Side-chain changes in a minibinder against a tegumental protein

The target was a tegumental protein, or possibly one domain of it. Its site comprised a helix, neighbouring beta strands and the loops around them.

Target sequence: MSRSEVEVLKSDMPTEMKNFIIDQVDDTLREYNADSSRPIKLESLVTQLGRTLKQRYEGVWQVVILTGSYSAFSAYTPERLFHFKFGRFVVLVWQSSTY

Starting minibinder, 93 residues: MVLFELRYGNSRLRVAERDGFLAISFSDEDNDDTFVIALFPEGNLSVYIWLEDGYAIIAIVVRGKKFVFKVKIDDEELRKELSELENLEIKLR

Every structure and effect reported here came from a model's prediction of the interface, and none was measured.

At the start, the binder's fourth strand, Thr34 to Leu39, paired with the target backbone at Val63, Ile65 and Thr67. Binder Asn31 to Asp33 met the loop leading into the target helix, while Phe67 and Phe69, on the binder's seventh strand, lay against target Trp94. Each candidate was made from the running best and compared with it.

Candidate 1 changed Phe69 to Val and was flagged as a possible no-op for predicted affinity. The ring had rested on target Val64, Leu92 and Trp94, whereas valine only grazed target Ala72. The ring therefore seemed dispensable, although a new salt bridge from binder Glu42 to target Lys54 may have offset a loss. The starting design remained the running best.

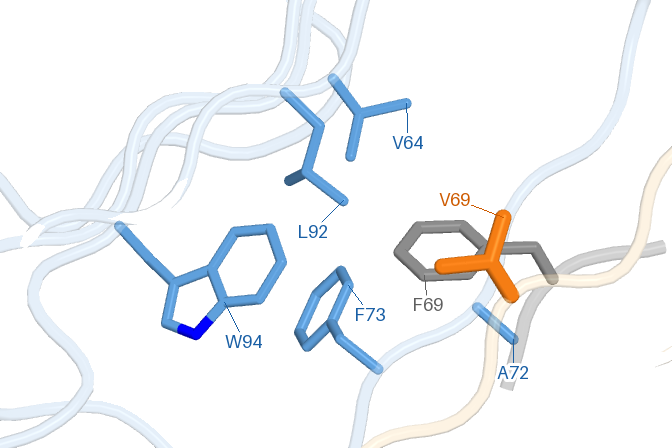
Phe69 to Val, with the old side chain in gray, the new one in orange, and target residues including Val64, Ala72 and Trp94 in blue. Here and below, any dashes link polar atoms that lie close in one sampled model; the description keeps to bonds found in a majority of the models.

Candidate 2 combined Phe35 to Ala with Phe67 to Leu, which was predicted to be detrimental to binding. The two rings had covered target Leu66 and Trp94, respectively, and the altered binder could not be placed reliably. Lost hydrophobic surface was a plausible cause, but neither change could be singled out. Both were dropped.

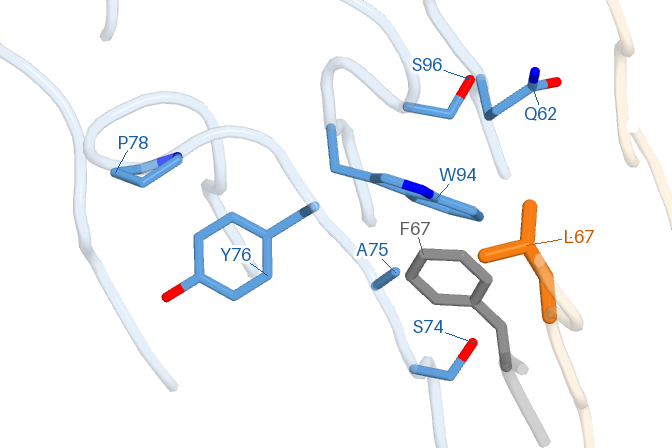
Phe67 to Leu, near target Tyr76, Pro78 and Trp94.

When candidate 3 changed Leu39 to Asn, predicted binding went down. Leucine had lain against target Gln62 at the end of the paired strand. With no dependable model of the new complex, one could only infer that a shorter, polar amide was a poor substitute for that nonpolar packing. Leu39 stayed.

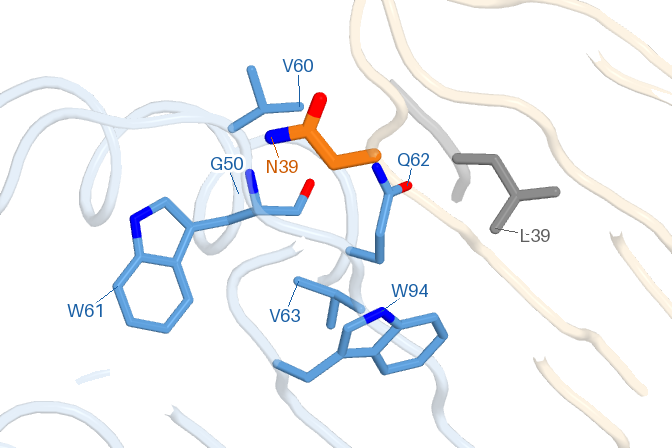
Leu39 to Asn, laid onto the earlier design's pose, with target Val60, Gln62 and Trp94.

Candidate 4, Val36 to Pro, drew a flag for a possible loss of predicted affinity. Valine had touched target Leu42 and Val46 while its backbone hydrogen-bonded to that of target Ile65. Proline lacks an amide hydrogen and fits poorly within a strand, which may explain why no clear binding arrangement emerged. It was not kept.

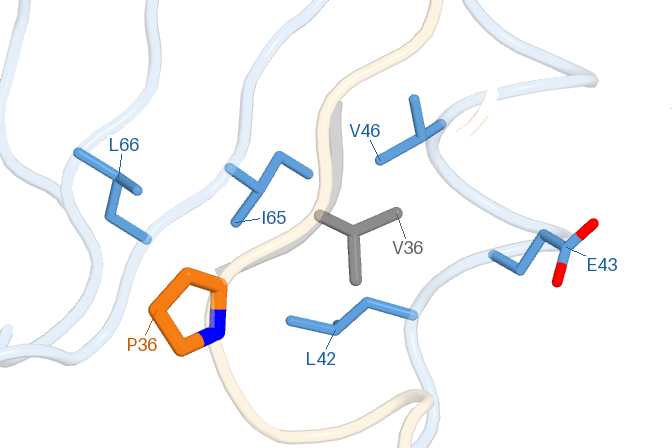
Val36 to Pro, laid onto the earlier design's pose, with target Leu42, Val46 and Ile65.

Candidate 5 made Ile37 to Lys and Tyr55 to Phe, together strongly detrimental to modelled binding. Ile37 had sat on target Val64, while Tyr55 had no consistent partner. The binder's position became uncertain, and the pair was discarded. Placing a charge against a hydrophobic target residue was the likelier cause, though it was not tested alone.

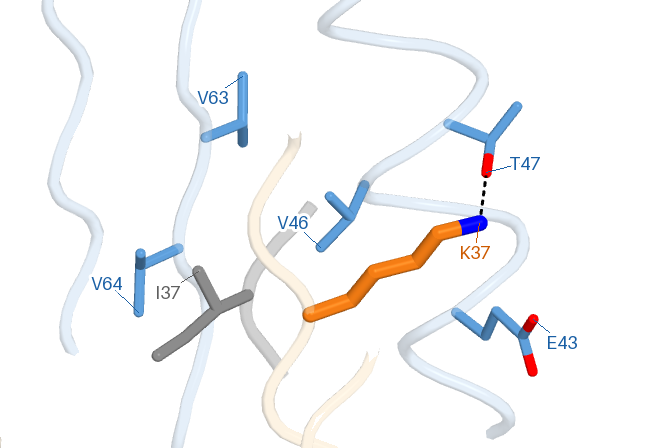
Ile37 to Lys, near target Val46, Val63 and Val64.

With Val68 to Ile in candidate 6, predicted binding went up. Valine, on the seventh strand, had only brushed target Ala72 and Phe73. Isoleucine packed against Phe73 and formed a main-chain hydrogen bond with it, suggesting that one extra carbon helped seat a second stretch of strand pairing. This became the running best.

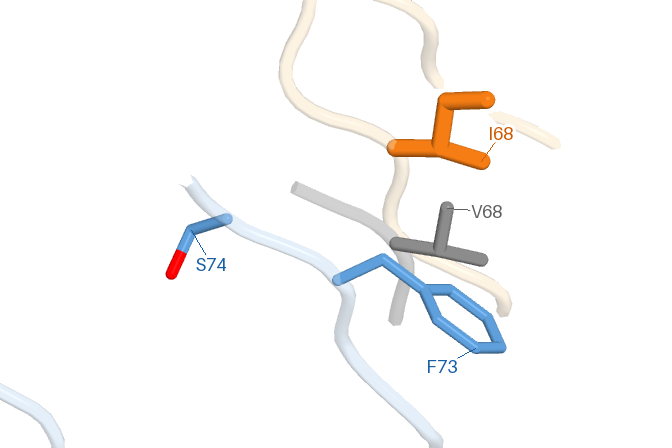
Val68 to Ile, beside target Phe73 and Ser74.

Candidate 7, Phe35 to Tyr, was flagged for a possible large loss of predicted affinity. Phenylalanine had leaned on target Leu66, and the tyrosine version gave no trustworthy complex. The only addition was a hydroxyl, so the space may have been too tight or too nonpolar for it. Phe35 was retained.

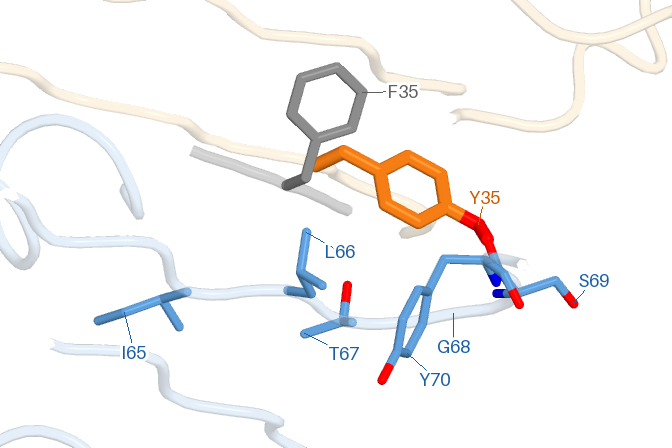
Phe35 to Tyr, near target Leu66, Gly68 and Tyr70.

Candidate 8 paired Val36 to Ala with Phe40 to Trp and was computed to be beneficial for binding. Alanine kept the backbone bond to target Ile65 and the packing on Leu42 and Val46, but no longer touched Glu43. Tryptophan, in the loop after the fourth strand, kept the contacts with target Thr47, Gly50 and Gln62 and lost Arg51. Less crowding against the helix was one possible reading, but the contacts did not clearly explain the gain. Both changes were carried forward.

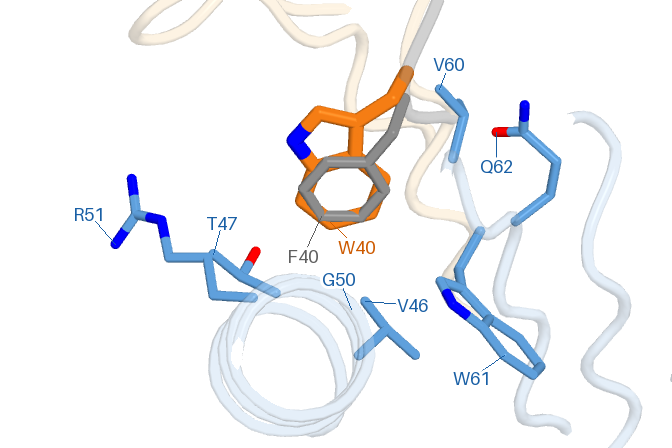
Phe40 to Trp, with target Thr47, Gly50, Arg51 and Gln62.

When candidate 9 made Asp32 to Asn and Trp40 to Gln, predicted binding rose. Asn32 preserved the hydrogen bond to the backbone of target Ile40 but no longer packed against that residue. Gln40 left target Thr47 and Gly50 for Lys54 and Val60, and bonded to the backbone of target Trp61 through both its main chain and its side chain. Binder Arg14 also gained a salt bridge to target Glu43. Longer strand pairing may have helped, although the changes were not separated. Both entered the running best.

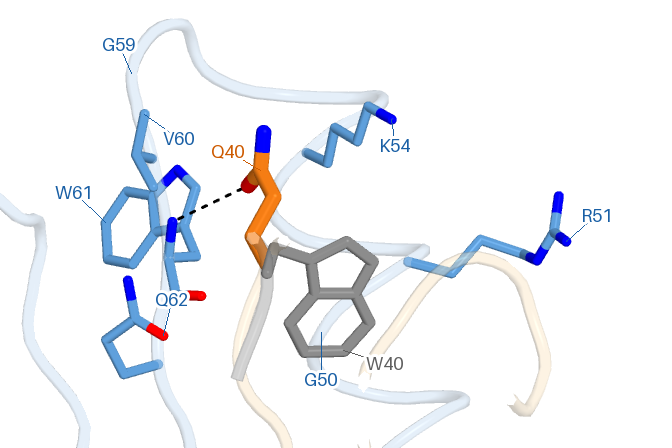
Trp40 to Gln, with target Gly50, Lys54, Val60 and Trp61.

For candidate 10, Asp33 to Arg, the flag was a possible loss of modelled affinity. Aspartate had nestled against target Ile40 to Leu42 and hydrogen-bonded to the backbone of Leu42 and Glu43. Those residues began the target helix, and the exposed amide groups at a helix start suit a short, negative side chain. Arginine, long and positive, only skimmed target Thr67 to Ser69. Loss of this helix cap probably explained the result, and Asp33 stayed.

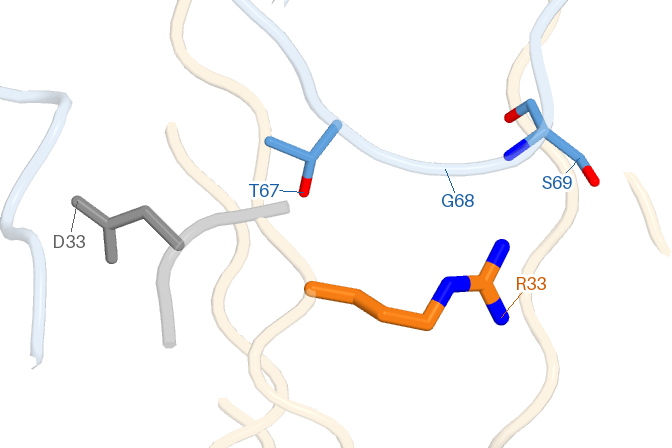
Asp33 to Arg, with the old binder laid onto the new pose beside target Thr67, Gly68 and Ser69.

Candidate 11 made Asp33 to Ser and Phe67 to His, a pair expected to be detrimental to binding. Serine still bonded to the target backbone at Ile40 and Leu42 but missed Glu43. Histidine touched target Tyr76 and Trp94 and hydrogen-bonded to the latter, but gave up the phenyl ring's contacts with Ala72, Ser74, Pro78 and Leu92. Either a partial cap or thinner hydrophobic packing could have been responsible. Neither change was kept.

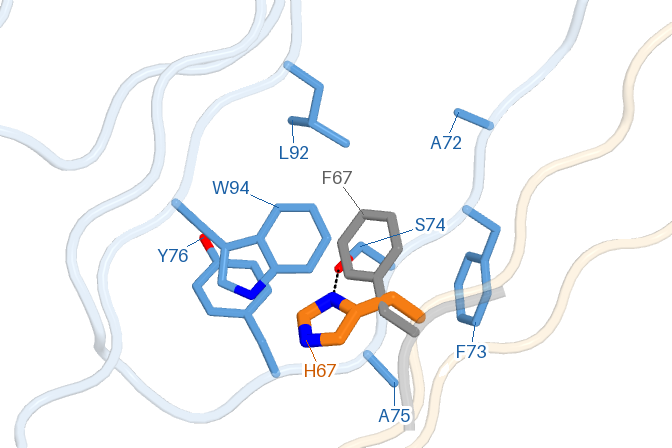
Phe67 to His, among target Ala72, Tyr76, Leu92 and Trp94.

With Ala38 to Pro and Lys70 to Arg in candidate 12, predicted binding fell sharply. Ala38 had fitted against target Val46 and Thr47 and paired with the backbone of Val63, while Lys70 had paired with target Ser71. The new complex was too uncertain to read. Arginine can preserve backbone pairing and proline tends to break it, so proline was the stronger suspect. Both were set aside.

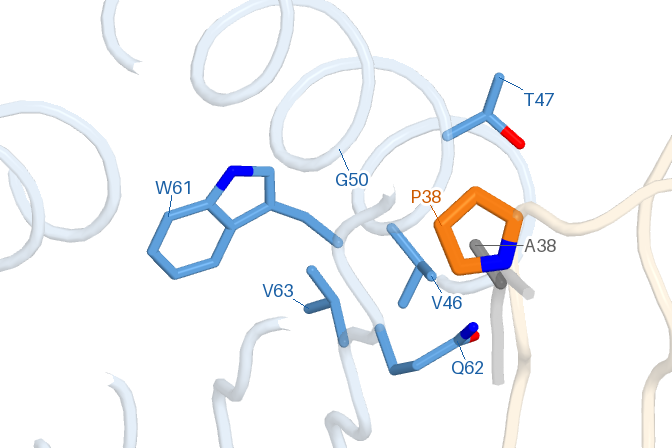
Ala38 to Pro, near target Val46, Thr47 and Val63.

Candidate 13, Asp33 to Met with Gln40 to Met, was flagged for a possible drop in predicted affinity. Met33 lost the helix cap and made only glancing contact with target Thr67. Met40 retained the packing on target Lys54 and Val60 and the main-chain pairing with Trp61, but lacked glutamine's side-chain hydrogen bond. The heavier contact losses at position 33 suggested that it mattered more. The running best was unchanged.

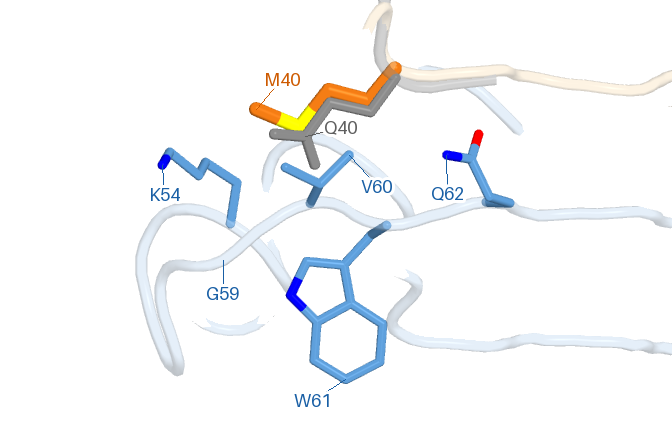
Gln40 to Met, with target Lys54, Val60 and Trp61.

In candidate 14, Phe69 to Leu was beneficial for predicted binding. Phenylalanine had by then been touching target Val64, Tyr70 and Ala72, and leucine kept only Val64. Elsewhere, binder Tyr55 reached target Ser69 and binder Arg63 reached target Thr98. Leucine may have let the surfaces settle together while still reaching Val64, which valine had not done in the starting design. This became the running best.

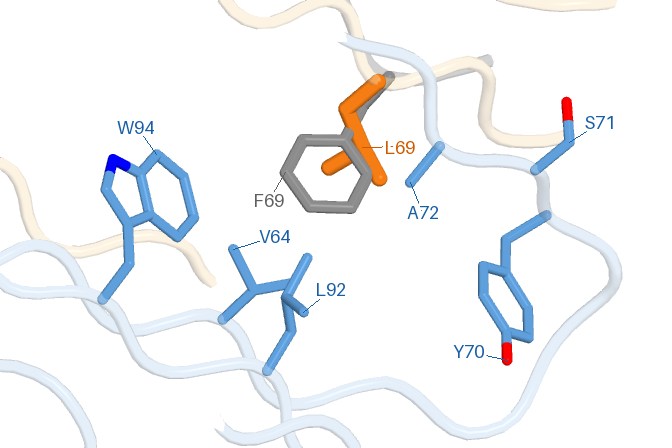
Phe69 to Leu, near target Val64, Tyr70 and Ala72.

Candidate 15 changed Ala36 to Leu and raised a flag for a possible large loss of computed affinity. The contacts with target Ile65 and Val46 survived, but the side chain traded target Leu42 for Glu43, and binder Ser25 lost its hydrogen bond to that glutamate. Binder Arg12 also came close to the like charge of target Lys41. The extra bulk appeared to disturb the fit against the helix, and Ala36 stayed.

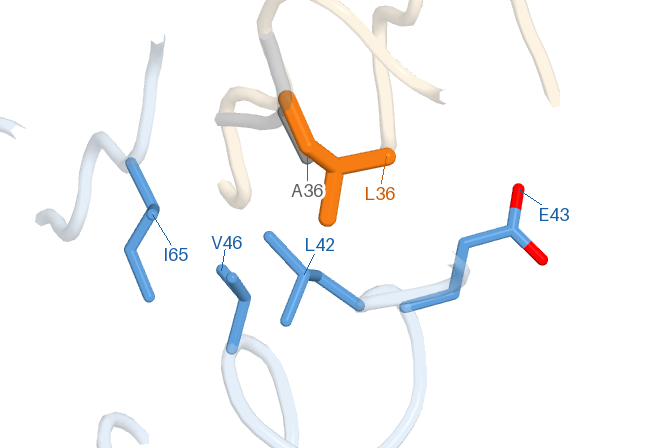
Ala36 to Leu, with target Leu42, Glu43, Val46 and Ile65.

Candidate 16 combined Ser27 to Ile with Lys72 to Pro, which was detrimental to modelled binding. Position 27 had no regular target contact in either form. Lys72 had paired with the backbone of target Ser69, whereas proline touched Ser69 and Tyr70 without that bond. Fraying of the seventh strand's pairing was a reasonable inference, though an effect of Ile27 on the binder's fold remained possible. Neither was carried forward.

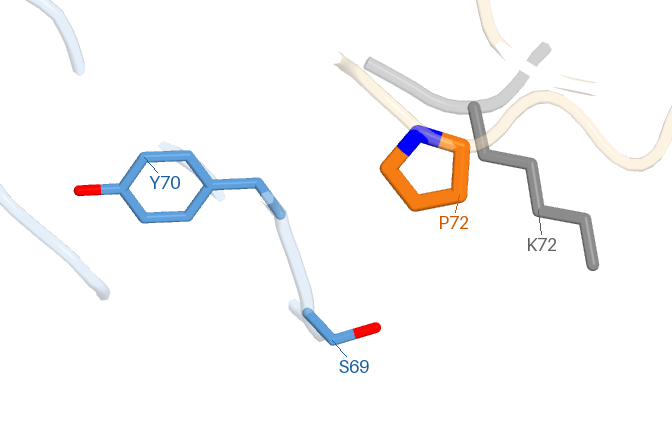
Lys72 to Pro, beside target Ser69 and Tyr70.

When candidate 17 made Ala36 to Val and Lys65 to Phe, predicted binding dropped steeply. Position 65 moved from target Tyr76 to Ala75 and Trp94. Val36 kept alanine's contacts and, like leucine, touched target Glu43. Binder Asp33 lost its bond to that residue's backbone, and binder Arg12 again approached target Lys41. The resemblance to candidate 15 pointed to crowding at position 36, but earlier designs had tolerated valine and Phe65 could have contributed. Both were dropped.

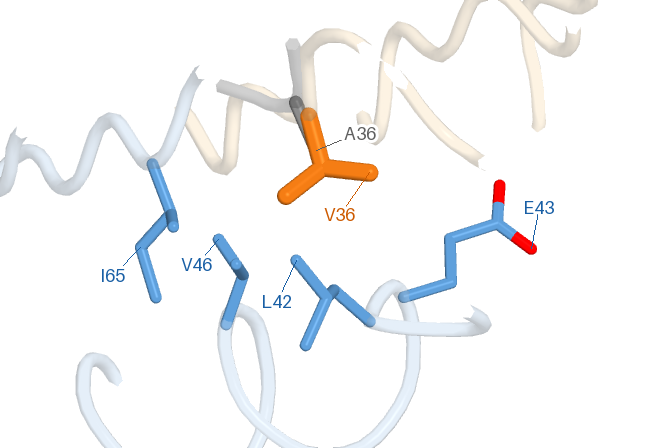
Ala36 to Val, with target Leu42, Glu43, Val46 and Ile65.

The overall best was candidate 14, predicted to bind far better than the start. It carried Asp32 to Asn, Val36 to Ala, Phe40 to Gln, Val68 to Ile and Phe69 to Leu.

Final sequence: MVLFELRYGNSRLRVAERDGFLAISFSDEDNNDTFAIALQPEGNLSVYIWLEDGYAIIAIVVRGKKFILKVKIDDEELRKELSELENLEIKLR

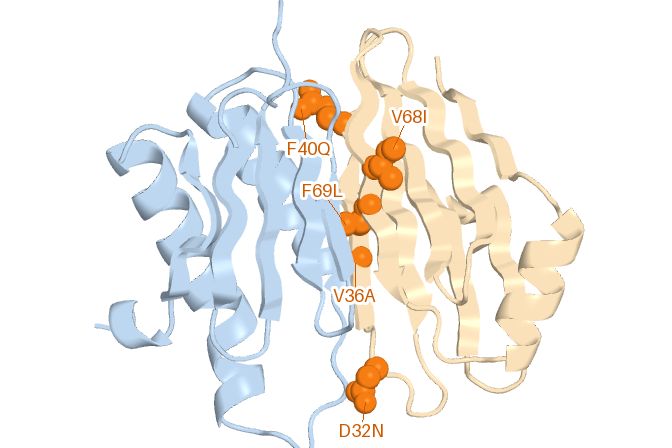
The final complex, with the target in pale blue, the binder in pale orange and the side chains that differ from the start as orange spheres.

The predictions favored a binder that paired with the target backbone along two stretches, binder positions 34 to 40 and 68 to 72. Along these they favored hydrophobic side chains: Phe35 on target Leu66, Ile37 and Leu69 on target Val64, Leu39 on target Gln62, Phe67 on target Leu92 and Trp94, and Ile68 on target Phe73. Facing the helix, the best design had small alanines at 36 and 38, flanked by polar side chains that bonded to target backbone: Asp33 at the helix start and Gln40 at target Trp61. The evidence for positions 37, 38, 40 and 67 came only from paired changes. The predictions disfavored designs with proline in either pairing strand, bulk at 36, a replacement for the aspartate at 33, or added polarity at 35, 37, 39 or 67.